The surface covered by this antibody Fv was a mostly helical patch on a VRR-NUC domain-containing protein from Rothia, where the N-terminal region and a stretch near the C-terminus together presented hydrophobic side chains mixed with charged ones.

Target sequence: MSASEIRLHNINQWTEKQFQDNVIDLAKQLGYDLIYHTHDSRRSQPGFPDLVLINSRTGRTLWRELKSAKGRIRKEQQMWIDGLKAAGHDAEVWRPEDWFSERIRNELLGKVVA

Starting Fv: VH: QVQLQQSGPELVKPGASVKMSCKASGYTISFDALGWVKQRTGQGLEWIGEIYPIIDGTYYNEKFKDKATLTADKSSNTAYMQLSSLTSEDSAVYFCARLLFFSSDDYDYWGQGTTVTVSS VL: DIELTQSPASLSASVGETVTITCRASGNINDYLAWYQQKQGKSPQLLVYKASTLADGVPSRFSGSGSGTQYSLKINSLQPEDFGSYYCQHDGYSSPPTFGGGTKLEIK

Computed backbone of the complex, before any changes:
Amino acid sequence: MSASEIRLHNINQWTEKQFQDNVIDLAKQLGYDLIYHTHDSRRSQPGFPDLVLINSRTGRTLWRELKSAKGRIRKEQQMWIDGLKAAGHDAEVWRPEDWFSERIRNELLGKVVA
Amino acid sequence: QVQLQQSGPELVKPGASVKMSCKASGYTISFDALGWVKQRTGQGLEWIGEIYPIIDGTYYNEKFKDKATLTADKSSNTAYMQLSSLTSEDSAVYFCARLLFFSSDDYDYWGQGTTVTVSS
Amino acid sequence: DIELTQSPASLSASVGETVTITCRASGNINDYLAWYQQKQGKSPQLLVYKASTLADGVPSRFSGSGSGTQYSLKINSLQPEDFGSYYCQHDGYSSPPTFGGGTKLEIK
């Protein structure tokens, strides 16, 4: 088994909370100074994204729904993501495999993925 | 701006242990994997293993699993490798290197190397 | 584990020449191959990854090619700074990474 296979396996074991904590910590390291995450989803509209990430210096705002590797996207969550995209916002779903592929770091840095 | 600064040369006796350091600047070691590579004088390179602190993960080349121990200190942004039960075969330059992509084991930034000389 | 066989082990060439170094893998590595340059007394520097992608800042006179078990590094129009040692590396496809034995490129 290669080191990369072991890395992917362990990253895919993250719970949604572990994944969220790691994403928030990375975002802070990369200059995101305003971060909102829901503490109590019962007080939010169904499907409202888990994270809003703002780098006030660069003006980048990301809306992100976080799922564990096995987590399912509910219809309400997809409706919010699709609606935010249609309104011109940077809204996506992230999973632990997106950490492994560097998608998460690249999107936080504002790099275009080919 | 990414730099890996390794500790100075070590002259040690057979049977002893040595612990070398690799201090990162320009990035946080917790979020990236760091590999370790051995190079004996005039010879090629051998992969020793890696440490990836965010998953509390270490992975060793089978050849080195009883020789090397990899650790990291997040507060000082420094990784360490300890070599035990030293023999003349352990005399080498040891590099730390930062992983370029998690999907492979390519290294884009290398430390300057730590020379270990085991004298009988 | 995958064994990598580099050839030639050493090579003499003049500034301005074009050289090719080869790396043969003991099994299919599916383009998971990197090339490093190491100048005497220095640490290795990544030149190529995924067989053919140049690392950032590497001059275009370097190119990687190959597939399966056969890979090459080509250096067009050698410059004085290109002399040193070159290593191929299997970079983690299905087994731990391994390095080739190296090719020493000397000025003629």

All structures and binding effects here were computed, not measured. Numbering is sequential along each chain; antibody residues are marked heavy or light, and unmarked residues are the target's.

The first variant was heavy Y27G/F102D. Heavy Tyr27 had no stable contact, while heavy Phe102 lay against Trp99, Phe100 and Glu102, its backbone hydrogen-bonded to Arg7 and Glu102. Basically, the pair pushed predicted binding downward, and the starting design remained the current lead. No reliable pose emerged. A carboxylate probably sat poorly beside Glu102, though the glycine may also have loosened CDR-H1.

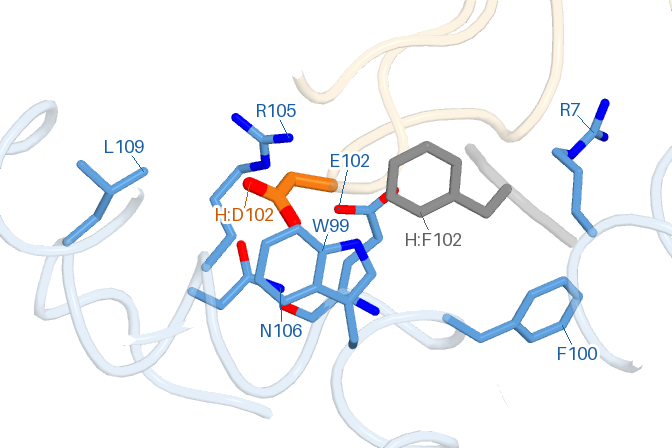
Heavy F102D overlaid on the earlier pose, with the old side chain gray, the new one orange, and target residues including Trp99, Phe100 and Glu102 blue. Dashes in these pictures mark polar contacts in a single prediction; the text follows the consensus of the predictions, so the two can differ.

Heavy Y52T/F102Y changed the same phenylalanine along with heavy Tyr52, which touched Arg7 and Ile11 and hydrogen-bonded to Trp99. On this prediction, the pair made binding stronger, and it became the current lead. The threonine only grazed Arg7, while heavy Tyr102 covered Arg7, Ile11, Trp99 and Phe100. Shrinking one ring may have made room for the other.

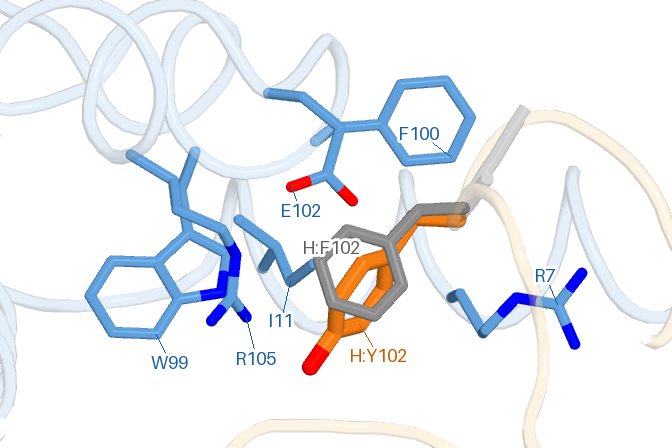
Heavy F102Y with Arg7, Ile11, Trp99 and Phe100.

Heavy Y59D/F101D replaced a tyrosine that lay on Ala3 and Ile6 and hydrogen-bonded to the Met1 backbone, and a phenylalanine resting on Glu102. Modelled binding deteriorated sharply, and both mutations were dropped. The complex could not be placed with confidence. Lost packing at the N-terminus and repulsion from Glu102 were both plausible causes.

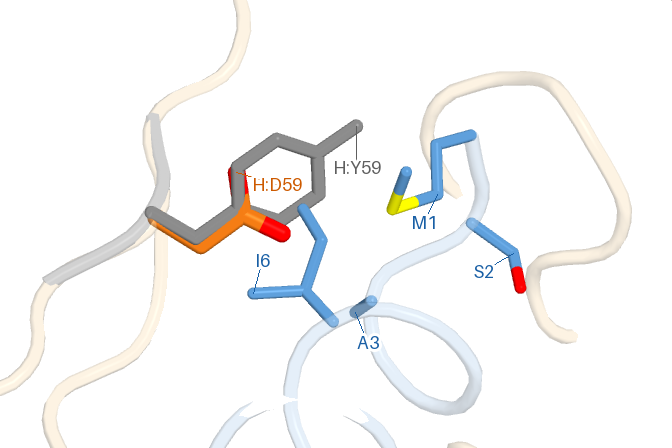
Heavy Y59D overlaid on the earlier pose, with Met1, Ser2, Ala3 and Ile6.

Next came heavy S30K/S103T. Heavy Ser30 had no steady partner, and heavy Ser103 touched Phe100. The pair moved predicted binding upward and was kept. The lysine formed a salt bridge with Asp25, the threonine stayed on Phe100, and heavy Phe31 recovered a backbone hydrogen bond to Arg105 that had lapsed with heavy Y52T/F102Y. The new charge pair seemed the likelier contributor, but was never tested alone.

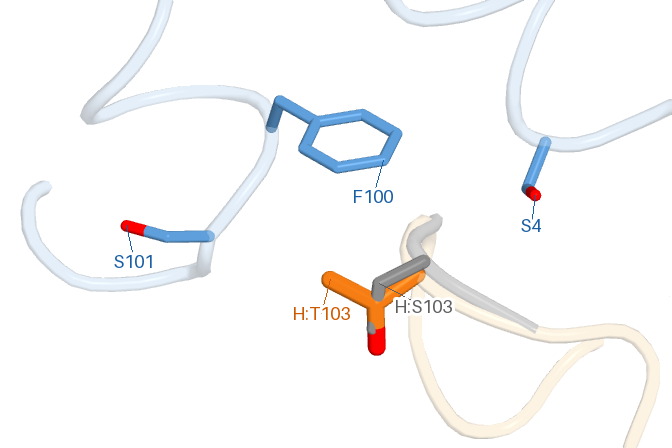
Heavy S103T with Ser4, Phe100 and Ser101 of the target.

Heavy F31L/Y102N removed two rings: heavy Phe31 spanned Asp25, Leu26, Gln29 and Trp99, and heavy Tyr102 spanned Arg7, Ile11, Trp99 and Phe100. By the calculation, binding was about the same, so the current lead stood. The leucine kept Leu26, Gln29 and Trp99 but lost Asp25 and the Arg105 bond. The asparagine retained Phe100 and both backbone bonds, adding hydrogen bonds to Glu102 and the Trp99 backbone that perhaps offset the lost packing.

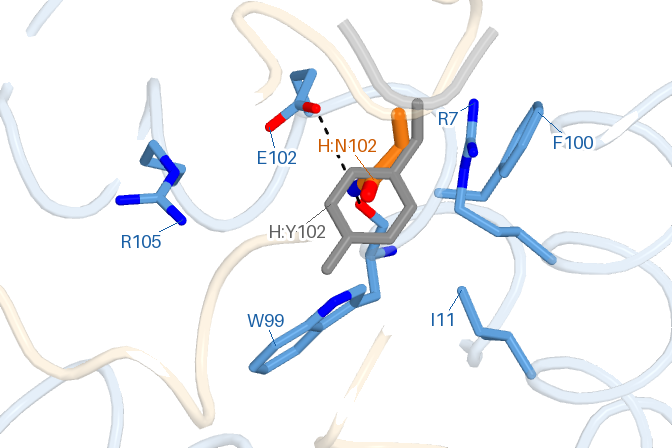
Heavy Y102N with Arg7, Trp99, Phe100 and Glu102.

Heavy F101S, on its own, replaced a ring that by then only brushed Arg7 and Glu102. Computed binding improved, and the serine was carried forward. It nestled against Glu102. A small polar group presumably suited that charged neighbour better than a bulky hydrophobic one with little to bury itself against.

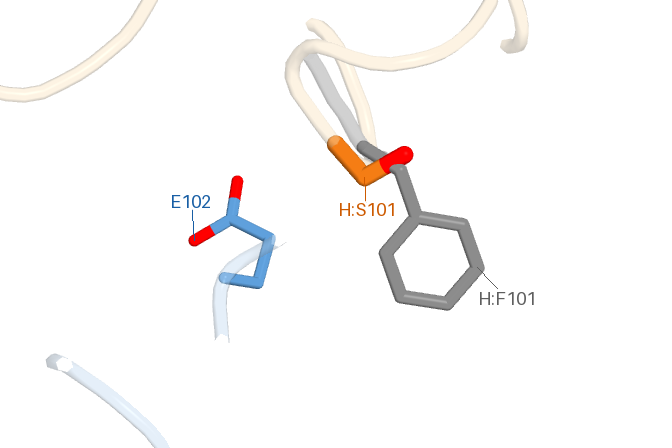
Heavy F101S with target Glu102.

Heavy D32Y/T103S changed an aspartate that formed a salt bridge with Arg105 but also sat near Glu102, and reversed the earlier mutation facing Phe100. Predicted binding rose, giving a new current lead. Heavy Tyr32 lay against Arg105 and heavy Ser103 kept Phe100, although heavy Leu99 and heavy Tyr102 lost their packing with Arg7. Relieving the repulsion from Glu102 may have outweighed the lost salt bridge, but the serine's share could not be separated.

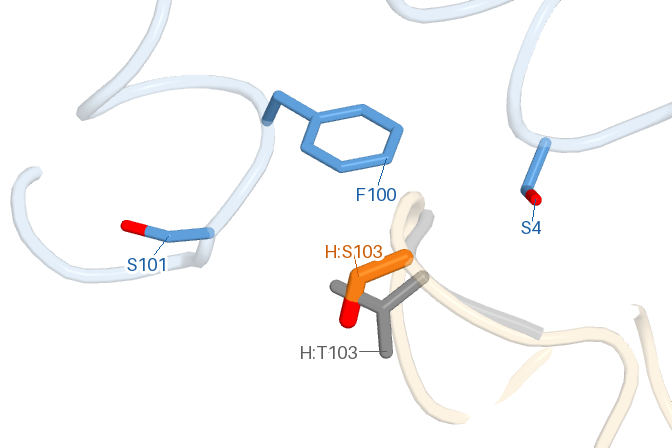
Heavy T103S with Ser4, Phe100 and Ser101 of the target.

Heavy A33V enlarged a side chain that scarcely reached Arg7. On this prediction it strengthened binding, and it was retained. The valine now packed against Arg7, while heavy Ile55 gave up its contact there. The two extra methyl groups probably filled space beside the arginine.

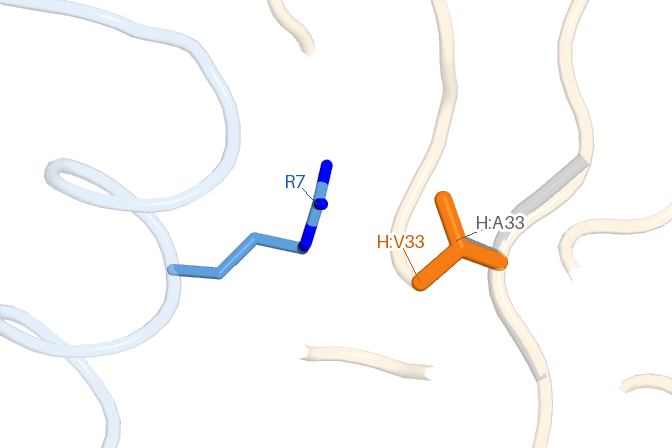
Heavy A33V with Arg7.

Heavy Y32W/Y102F exchanged two aromatics, the first on Arg105 and the second on Ile11, Trp99 and Phe100. Modelled binding remained comparable, and neither was adopted. Both new rings kept the same partners, suggesting that neither tyrosine hydroxyl was essential.

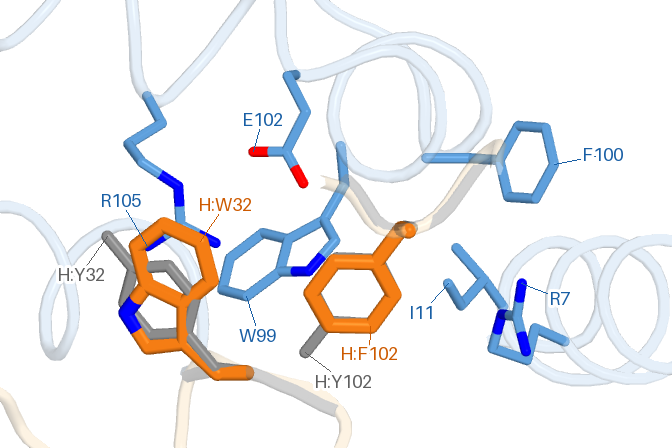
Heavy Y32W/Y102F with Ile11, Trp99, Phe100 and Arg105.

Heavy I55L reshaped a side chain lying against Asn10 and Trp14. Basically, predicted binding went nowhere, and the isoleucine stayed. Leucine kept both contacts and added Ile11, so this spot apparently accepted either shape without rewarding the extra contact.

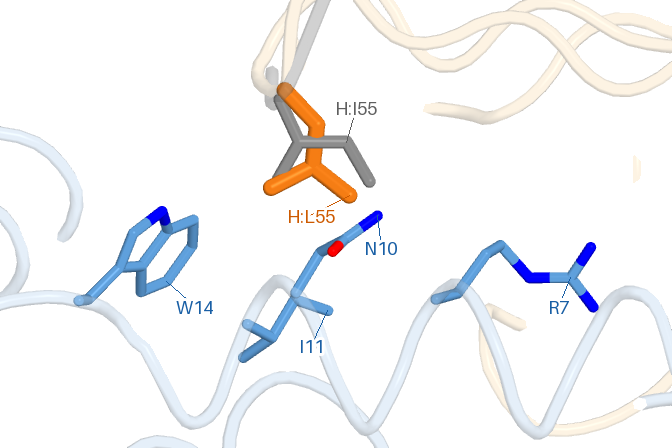
Heavy I55L with Asn10, Ile11 and Trp14.

Light Y93K altered a CDR-L3 residue that only skimmed Ser2. In the model, binding was essentially no different, and the current lead was unchanged. The lysine hydrogen-bonded to Ser2 through its backbone, but its charge found no steady partner, which may explain the lack of gain.

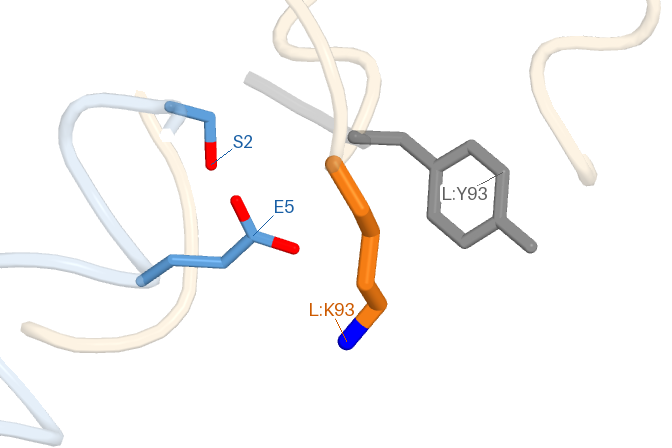
Light Y93K with Ser2 and Glu5.

Heavy L99I/S101F changed a leucine in glancing contact with Arg7 and the serine against Glu102. Computed binding deteriorated greatly, and the variant was set aside. The new residues made the same contacts as the old, which left the size of the drop unexplained. Its direction agreed with the earlier preference for serine at heavy position 101, though the β-branched isoleucine might also have disturbed CDR-H3.

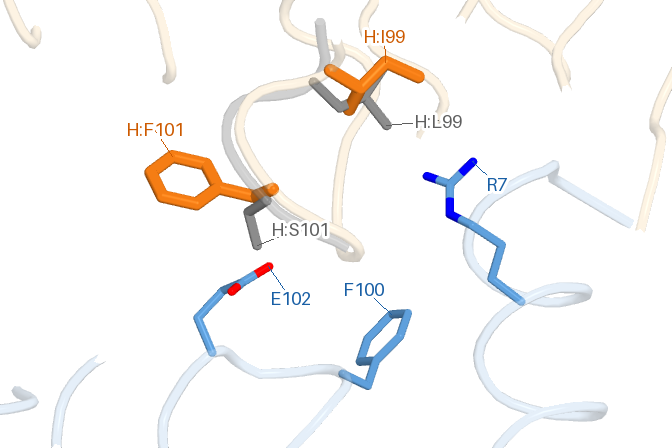
Heavy L99I/S101F with Arg7, Phe100 and Glu102.

Heavy Y59R/light S94K involved both chains. The tyrosine contacted Ser2, Ala3 and Ile6 and bonded to the Met1 backbone, while the serine grazed Ser2 and Glu5. Together the mutations pushed predicted binding down and were not kept. The arginine held Ala3 and Ile6 but lost Met1 and Ser2, and the lysine made no salt bridge with Glu5. A looser grip on the N-terminus was the likely cost.

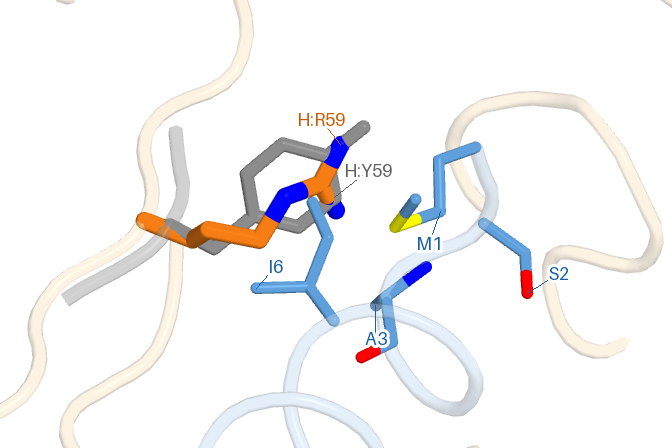
Heavy Y59R with Met1, Ser2, Ala3 and Ile6.

Heavy I55V/Y102P trimmed the isoleucine on Asn10 and Trp14 and replaced the ring on Ile11, Trp99 and Phe100. On this prediction binding was weaker, and the current lead held. The valine kept its partners and added Ile11. The proline touched Phe100 and Glu102 but lost Ile11, Trp99 and the backbone bond to Glu102; heavy Val33 also left Arg7, and heavy Phe31 lost its Arg105 bond. Since asparagine had been tolerated here, proline's rigidity and missing amide hydrogen seemed likelier causes than loss of the aromatic ring alone.

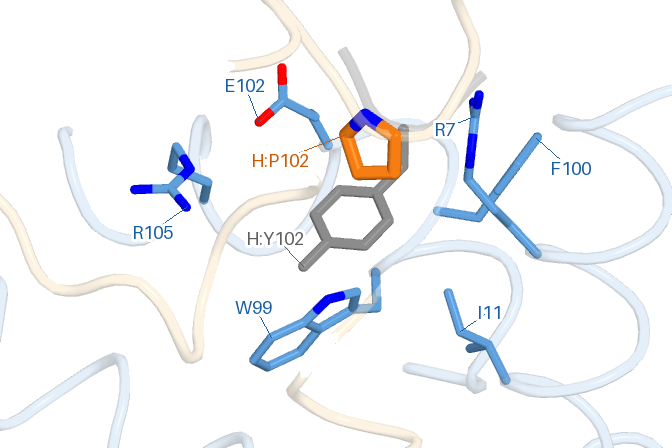
Heavy Y102P with Arg7, Ile11, Trp99, Phe100 and Glu102.

The best design overall carried heavy S30K/D32Y/A33V/Y52T/F101S/F102Y and an unchanged light chain. Its interface was modelled with confidence, and its predicted binding was far better than at the start.

Final Fv: VH: QVQLQQSGPELVKPGASVKMSCKASGYTIKFYVLGWVKQRTGQGLEWIGEITPIIDGTYYNEKFKDKATLTADKSSNTAYMQLSSLTSEDSAVYFCARLLSYSSDDYDYWGQGTTVTVSS VL: DIELTQSPASLSASVGETVTITCRASGNINDYLAWYQQKQGKSPQLLVYKASTLADGVPSRFSGSGSGTQYSLKINSLQPEDFGSYYCQHDGYSSPPTFGGGTKLEIK

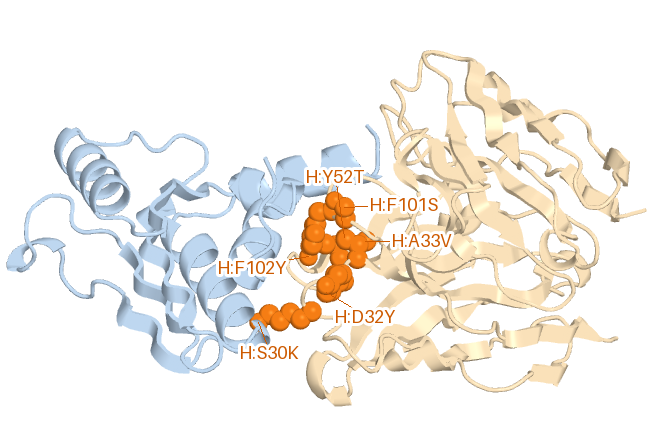
The final complex, with the target pale blue, the Fv pale orange and side chains differing from the start shown as orange spheres.

The predictions favored a binder that surrounded Arg7, with salt bridges from heavy Glu50 and heavy Asp105 and compact packing from heavy Val33 and heavy Thr52. Heavy Phe31, heavy Ile54, heavy Ile55 and heavy Tyr102 covered the hydrophobic surface around Ile11, Trp14, Leu26, Trp99 and Phe100, with some latitude in side chain. Heavy position 102 accepted an aromatic or asparagine, each with its backbone free to bond to Arg7 and Glu102. Around these, the favored design placed heavy Lys30 by Asp25, an uncharged aromatic at heavy position 32 on Arg105, small polar heavy Ser101 by Glu102, and heavy Tyr59 on the N-terminus. The predictions argued against a bulky ring at heavy position 101 and, on the evidence of paired mutations only, against acidic residues near Glu102, proline at heavy position 102 and charged replacements for heavy Tyr59.